# Fitting a minibinder to an Hsp90 activator homologue

The surface this binder covers combines aromatic side chains with many acidic ones, spread over helices, loops and short stretches of strand. It belongs to a Micrococcales protein containing an Activator of Hsp90 ATPase homologue 1/2-like C-terminal domain.

Target sequence: MSESSTETGTETGTETSTETSTPTGTDRVYRVHVAASPEAAWAALTEPDRTRAWYFGTAAVTTWEVGSTVEYVDGDGTPQIRGVVLAHDPPRTLSHTFVAVWAGEPDDQGVLTWTVEAEGDGCRITLVHAGGHGAETAEGSAYLVGALQDHLEAA

The starting binder, 63 residues long: QRFAGSALLAMLRYNVMRFVRGEMPLDEDGARSIERMAKRMRDDPEARELRRLFEEALARRAQ

Predicted complex (target, then binder):
Amino acid sequence: MSESSTETGTETGTETSTETSTPTGTDRVYRVHVAASPEAAWAALTEPDRTRAWYFGTAAVTTWEVGSTVEYVDGDGTPQIRGVVLAHDPPRTLSHTFVAVWAGEPDDQGVLTWTVEAEGDGCRITLVHAGGHGAETAEGSAYLVGALQDHLEAA
Amino acid sequence: QRFAGSALLAMLRYNVMRFVRGEMPLDEDGARSIERMAKRMRDDPEARELRRLFEEALARRAQ
Repeated sequence: MSESSTETGTETGTETSTETSTPTGTDRVYRVHVAASPEAAWAALTEPDRTRAWYFGTAAVTTWEVGSTVEYVDGDGTPQIRGVVLAHDPPRTLSHTFVAVWAGEPDDQGVLTWTVEAEGDGCRITLVHAGGHGAETAEGSAYLVGALQDHLEAA
Repeated sequence: QRFAGSALLAMLRYNVMRFVRGEMPLDEDGARSIERMAKRMRDDPEARELRRLFEEALARRAQ
């Protein structure tokens, strides 16, 4: 049985910048061009009213200071994702750990690193997902990249 | 199948069941997110059933 992915805005997969069969960790890299300014992309990544529209319906609650926490909370304030901020270099780089808490037992899914670069009349958004559970977590990061692109291009 | 065991399917399951049980308030962003996740996984039998349950719950609230 096969699954059709034609209706997502996500690029067709994971670039092979790392290998699962080596002693090094496994990274998955997603890149999209977005017809929106780098500043709009950065706002979508960092502002709670913006993240709510595409990041699993959750608002980022954080100061974005390196070493501080970030929580992505649903409409009643219940955290679904927790992380520690690893990098915040506006308007270009955002990195945090990603622990899923929606399933009762916290599930460490590694590290997300977002990069925004001007490209043509819009921007290039790169997500690097380091660690996590390989294929089990790859669909979540692929989903997020597509959701961000869709959000930015609908505006 | 393709999404069996995936974190995205688990997140969809959790959110739909909380909504159906009345444990999660409905807002437009949350509903849109559930629909988008379910649509991405439309070929997965569990995701199809979760979408059906969510849509039935939405219809009851629309009365």

Nothing here is measured: the structures are computer models, and each outcome reflects how favorably the predicted interface is rated. Each mutant is made from the best design so far, called the reference, and compared with it.

At the outset, the binder's first helix lies against the target's Phe56, Trp102 and Tyr143. Its second helix also meets Phe56 and Tyr143, and the loop between the two passes the target's Asp76.

## The connecting loop and the N-terminus

Pro25→Val comes out far behind the starting design in the prediction. The proline, in the binder's connecting loop, rests against the target's Asp76. With valine, the binder has no reliable placement on the target. Proline's ring may help shape the loop in this version of the binder.

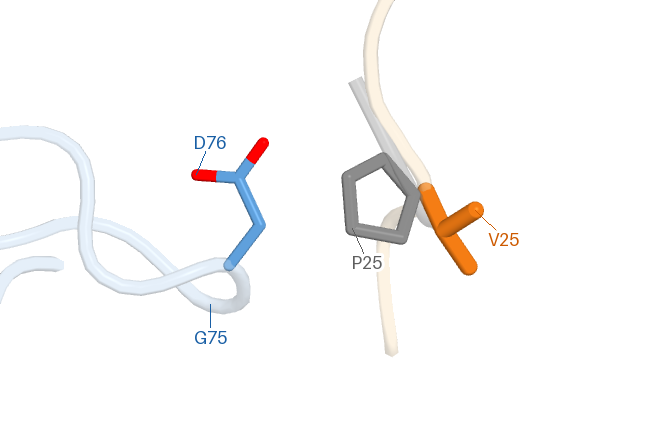
Pro25→Val, overlaid on the reference pose near target Gly75 and Asp76, with the old side chain gray, the new one orange and target residues blue, as in the other close-ups. Each close-up shows one of several predicted models, with close polar atoms joined by dashes; the text counts only contacts that most of the models share.

Phe3→Pro + Met24→Leu also lands far behind. Phe3, in the N-terminal loop, lies against the target's Glu139, while Met24 only grazes its Asp74. The mutant's position is too uncertain to read contacts from. Losing an aromatic ring and constraining the backbone could both hurt, but the leucine cannot be ruled out.

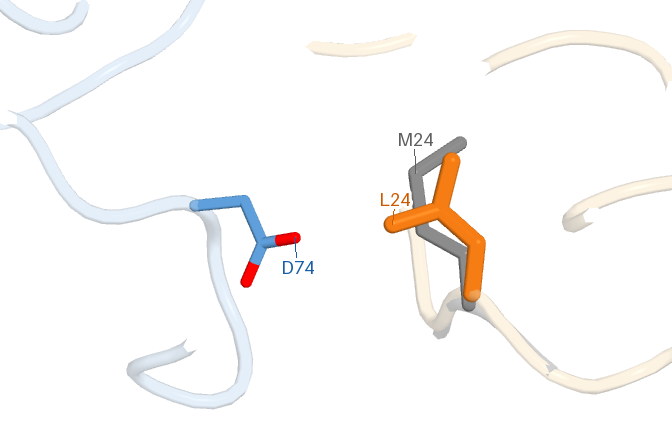
Met24→Leu, overlaid on the reference pose beside target Asp74.

## Around the target's Tyr143 and Trp102

With Arg40→Phe, the binder comes out far ahead in the prediction, and this mutant becomes the reference. Arg40, on the second helix, forms a salt bridge with the target's Glu139 and leans on its Tyr143. Phenylalanine gives up the charge pair but packs against both residues and Ala142 as well. The spot seems to suit a broad nonpolar ring better than a flexible, charged chain.

The binder's N-terminus adjusts too. Its Phe3 leaves the target's Glu139 for Trp102 and Asp107, and its Ser6 gains a hydrogen bond to Glu139.

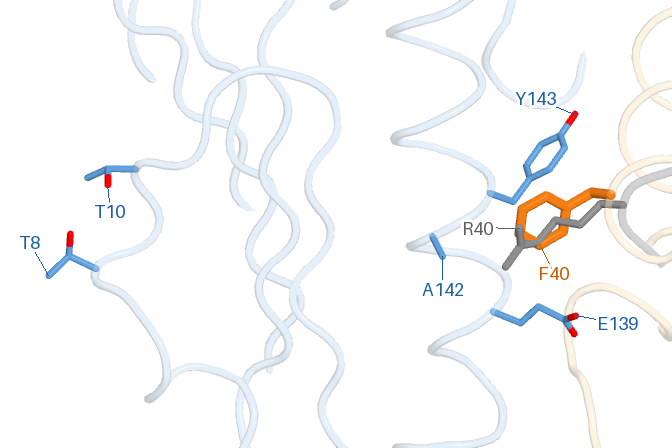
Arg40→Phe with target Glu139, Ala142 and Tyr143.

Ala10→Pro + Phe40→Ser falls far behind, and the model cannot settle on how it docks. Ala10 touches the target's Trp102 from the first helix, where proline is likely to disrupt the backbone hydrogen bonds. Serine is too small to replace the ring against the target's Glu139, Ala142 and Tyr143. Either mutation could be responsible.

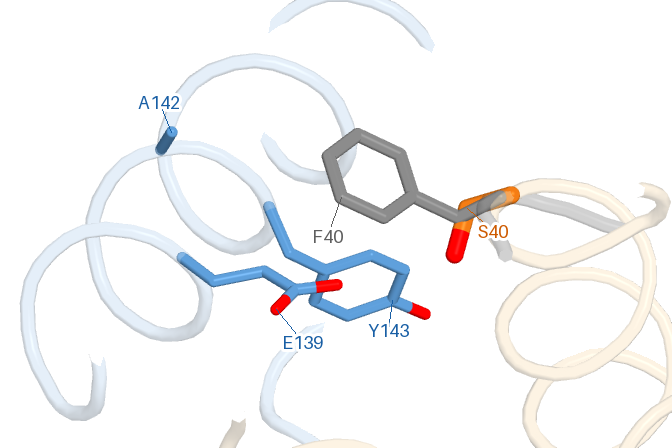
Phe40→Ser with target Glu139, Ala142 and Tyr143.

The prediction puts Phe3→Tyr + Pro25→Val ahead, so both mutations enter the reference. Phe3 packs against the target's Trp102, Ala103 and Asp107. Tyrosine stays on Trp102 and Asp107 and, with a hydroxyl now available, hydrogen-bonds to Asp107 and Gln109. Val25 makes a backbone hydrogen bond to the target's Asp76, where proline only packed.

Elsewhere, the binder's Tyr14 gains a hydrogen bond to the target's Trp102 backbone, and its Arg18 loses a salt bridge to Asp76. Neither mutation can claim the gain alone. Still, the valine that fared so poorly in the starting design is accommodated here, so its effect appears to depend on the surrounding sequence.

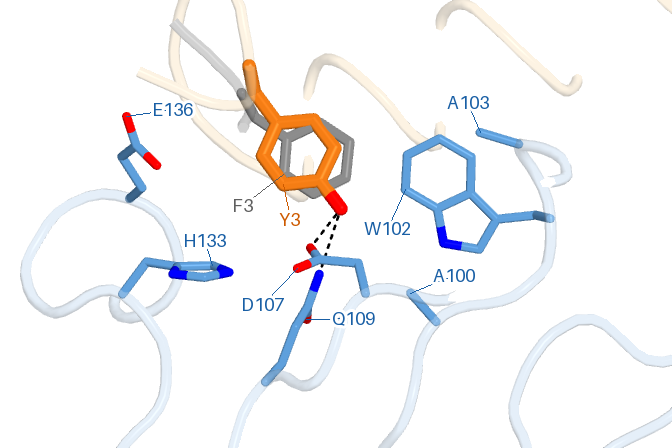
Phe3→Tyr among target Trp102, Ala103, Asp107 and Gln109.

Arg2→Trp + Val25→Tyr ends up far behind. Arg2, in the N-terminal loop, forms a salt bridge with the target's Asp107, whereas tryptophan finds no lasting partner. The binder's Gln1 and Ser6 also slip off the target's Glu136 and Glu139. Tyr25 keeps the backbone bond to Asp76, which makes the lost positive charge the likelier explanation.

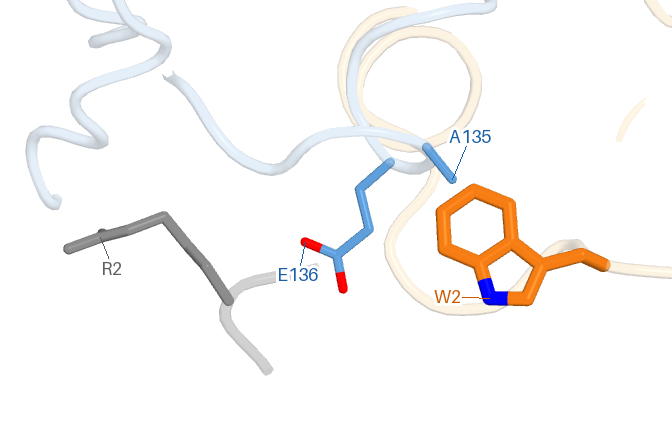
Arg2→Trp near target Ala135 and Glu136, with the reference binder overlaid on the mutant's pose.

Tyr14→Trp + Met37→Gln comes out ahead and takes over as the reference. On the first helix, tryptophan does what tyrosine did, hydrogen-bonding to the target's Trp102 backbone and packing against Trp102 and Ala103. On the second, glutamine keeps methionine's contact with the target's Tyr143 but not with Phe56.

The binder's Tyr3 gains packing against the target's Glu136, while its Ser33 loses a hydrogen bond to the Phe56 backbone. These contacts offer no clear explanation for the gain.

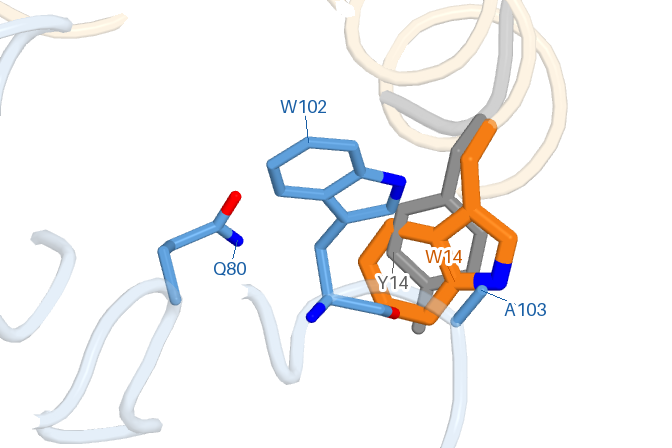
Tyr14→Trp with target Gln80, Trp102 and Ala103.

## Near the target's Arg52 and Phe56

Asp27→Leu + Asp29→Tyr trails far behind in the prediction, with no dependable binding position. Asp27, in the connecting loop, just brushes the target's Gly75, and Asp29, early in the second helix, sits against its Arg52. Aspartates often stabilize the start of a helix, and a negative charge suits a nearby arginine. Bulky, uncharged replacements may sacrifice both benefits.

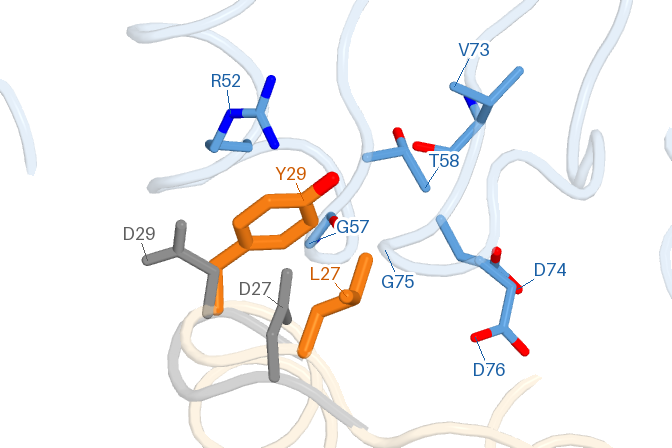
Asp27→Leu and Asp29→Tyr, overlaid on the reference pose near target Arg52, Gly57, Asp74 and Gly75.

Leu8→Lys + Gly30→Gln likewise comes out far behind and cannot be placed with confidence. Leu8, on the first helix, nestles among the target's Phe56, Glu139, Gly140 and Tyr143. Lysine would bring a charge into that largely nonpolar packing. Gly30, on the second helix, skims the target's Gly57, and there may be little room for glutamine.

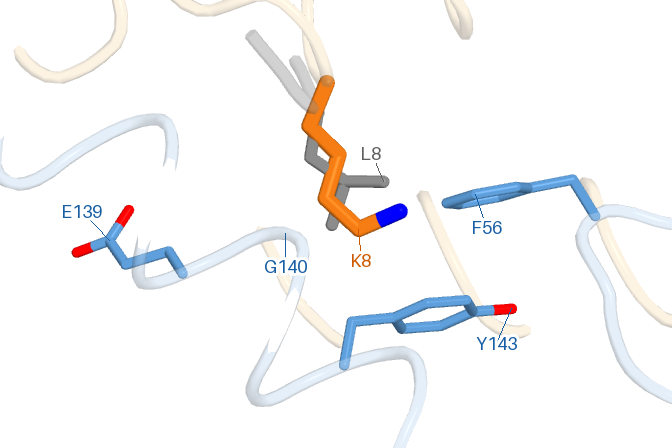
Leu8→Lys with target Phe56, Glu139, Gly140 and Tyr143.

## The N-terminal loop beside the target's Asp107

For Arg2→Asn + Asp27→Thr, the result is a step behind the reference. Arg2 now pairs with the target's Asp107, hydrogen-bonds to His133 and bonds through its backbone to Glu136. The shorter, neutral asparagine holds none of these, and the neighboring Tyr3 loses hydrogen bonds to the target's Gln109 and Glu136. Thr27 grazes the target's Gly75 just as aspartate did, so position 2 is the more probable cause.

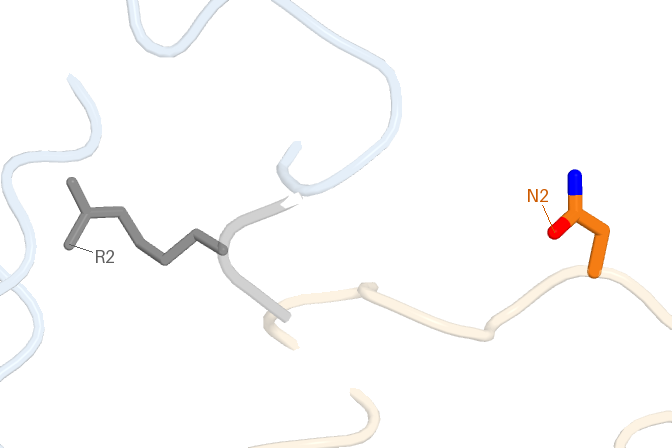
Arg2→Asn, with the reference binder overlaid on the mutant's pose and no target residue close enough to draw.

Arg2→Met + Tyr3→Phe comes out behind as well. Methionine is long but uncharged, and it makes no stable contact in arginine's place. Phe3 still touches the target's Asp107, but tyrosine's hydrogen bonds to Asp107, Gln109 and Glu136 are gone. The binder's Gln1 and Ser6 lose packing too, suggesting that polar groups hold this whole loop down.

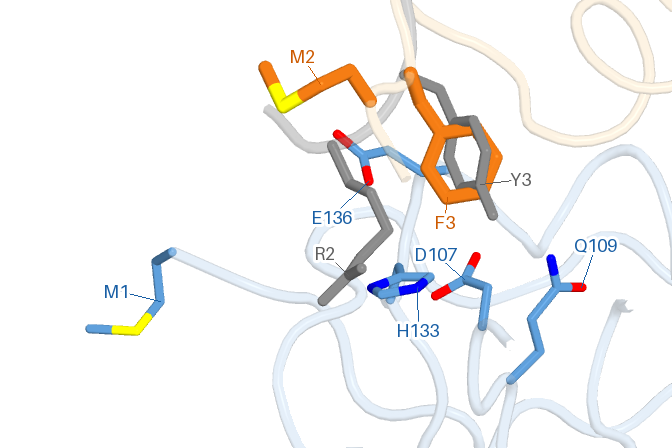
Arg2→Met and Tyr3→Phe near target Asp107, Gln109, His133 and Glu136.

Tyr3→Gln + Arg18→His drops far behind, leaving the binder's placement unresolved. Glutamine can form hydrogen bonds, but lacks the ring that tyrosine lays against the target's Asp107 and Glu136. Arg18, on the first helix, has only glancing contact with the target's Asp74 and Gln80, though histidine would remove most of its positive charge. The two effects cannot be separated.

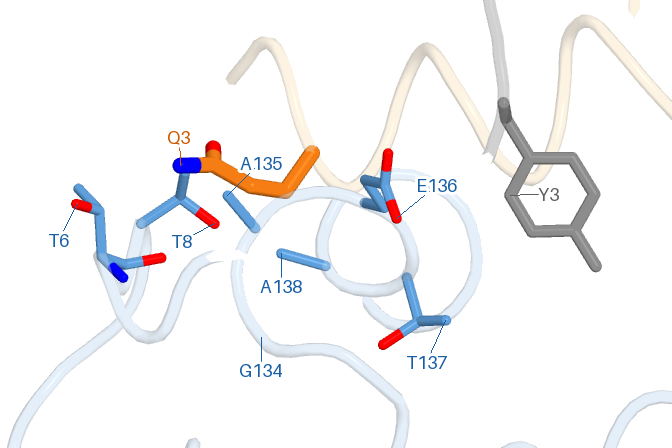
Tyr3→Gln, overlaid on the reference pose near target Ala135, Glu136 and Thr137.

## Along the two contact helices

The prediction places Trp14→Tyr + Phe40→Val far behind. Tyr14 retains the hydrogen bond and packing at the target's Trp102 but loses Ala103. Val40 reaches only the target's Tyr143, giving up Glu139 and Ala142, and the binder's Arg2 loses its salt bridge to Asp107. Valine is nonpolar, but probably too short to stand in for the ring.

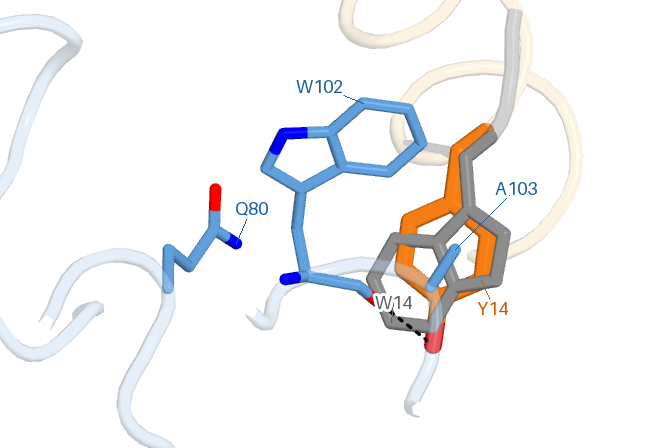
Trp14→Tyr with target Gln80, Trp102 and Ala103.

Leu8→Tyr + Met11→Glu yields a mutant that is far behind and has no convincing docked arrangement. Tyrosine may be too large for leucine's niche between the target's Phe56 and Tyr143. Met11, a helical turn away, packs against the target's Phe56, Gln80 and Trp102, where glutamate would press a negative charge against aromatic rings.

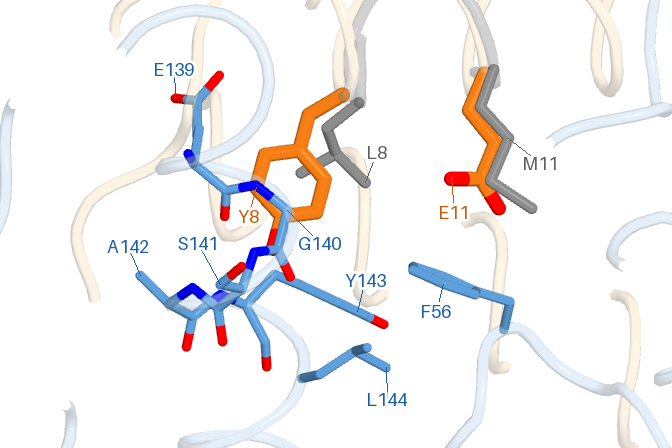
Leu8→Tyr and Met11→Glu, overlaid on the reference pose near target Phe56, Glu139, Gly140 and Tyr143.

Gln1→Glu + Ala7→Arg comes out behind in the prediction. Arg7, at the start of the first helix, keeps alanine's backbone bond to the target's Glu136 and adds salt bridges to Asp107 and Glu136, plus a hydrogen bond to His133. But the binder's Arg2 loses its salt bridge to Asp107, and its Tyr3 loses a hydrogen bond there. Glu1 also abandons glutamine's contact with Glu136, perhaps through charge repulsion. The new arginine seems to compete for partners already in use.

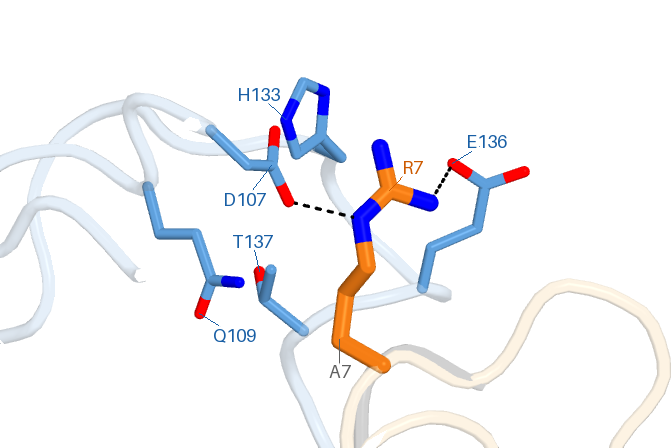
Ala7→Arg with target Asp107, Gln109, His133, Glu136 and Thr137.

Arg18→Met, on its own, falls far behind, and the model no longer places the binder reliably. Arginine's faint contacts with the target's Asp74 and Gln80 do not account for so large an effect. One possibility is longer-range attraction to the target's Asp74 and Asp76, which neutral methionine cannot supply and histidine would largely lack.

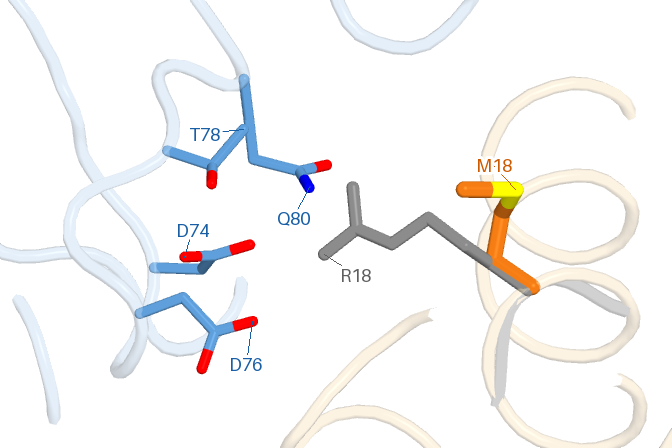
Arg18→Met, overlaid on the reference pose near target Asp74, Asp76 and Gln80.

With Met11→Gln + Arg36→Val, the binder again comes out far behind. Gln11 stays against the target's Phe56 and Trp102 and now hydrogen-bonds to Gln80. Val36, on the second helix, keeps arginine's contact with the target's Tyr143 but loses its salt bridge to Asp150. The binder's Arg18 regains a salt bridge to the target's Asp76 while its Arg2 loses the one to Asp107. The lost charge pairs and the more polar residue at position 11 could each contribute.

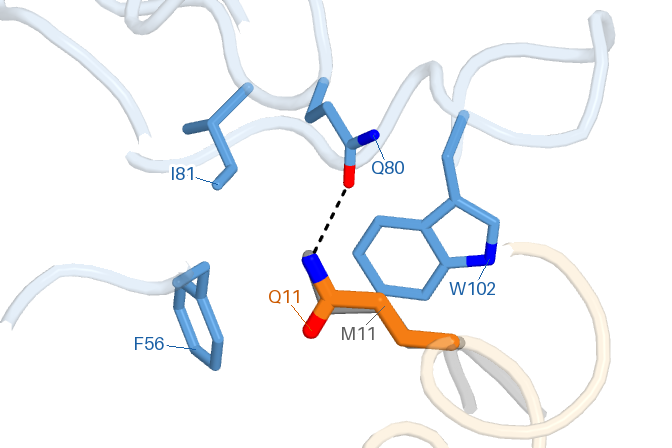
Met11→Gln with target Phe56, Gln80, Ile81 and Trp102.

Trp14→Tyr + Arg61→Leu comes out about level in the prediction, and the reference stays. Tyrosine reproduces tryptophan's contacts with the target's Trp102 and Ala103. Position 61, on the third helix, has no persistent target contact with either side chain. The binder's Val25 loses its backbone bond to the target's Asp76 at little apparent cost. Since Tyr14 is tolerated here, Phe40→Val probably explains the earlier setback of Trp14→Tyr + Phe40→Val.

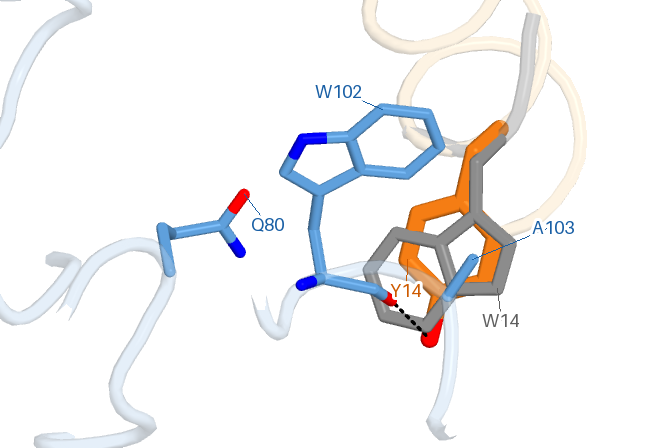
Trp14→Tyr beside target Gln80, Trp102 and Ala103.

## The interface as a whole

The best design carries Phe3→Tyr + Tyr14→Trp + Pro25→Val + Met37→Gln + Arg40→Phe. It comes out far ahead of the starting binder in the prediction, with a confidently modelled interface.

Its sequence: QRYAGSALLAMLRWNVMRFVRGEMVLDEDGARSIERQAKFMRDDPEARELRRLFEEALARRAQ

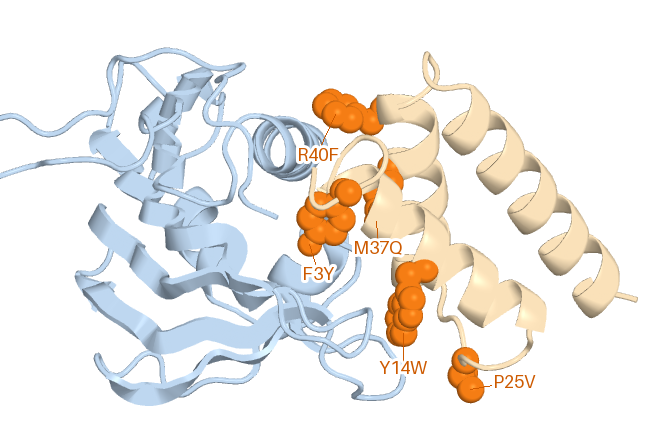
The whole final complex, with the target pale blue, the binder pale orange and side chains that differ from the start shown as orange spheres.

The predictions favor a nonpolar center with polar and charged attachments around it. The clearest preference is for phenylalanine at binder position 40, against the target's Glu139, Ala142 and Tyr143. Binder Leu8 and Met11 cover the target's Phe56 and its neighbors, and an aromatic residue at position 14, tryptophan or tyrosine, meets Trp102.

At the edges, the modelled interface favors binder Arg2 and Tyr3 beside the target's Asp107, Gln109, His133 and Glu136. Arg18 is worth keeping despite its sparse contacts. So, more tentatively, are Arg36 beside the target's Asp150 and Asp29 beside its Arg52.

The predictions argue against small side chains at position 40, charges at 8 or 11, proline within the first helix, neutral replacements for Arg2 or Arg18, and an extra arginine competing for the target's Asp107. Most of these cautions come from paired mutations, so they remain inferences about predicted binding.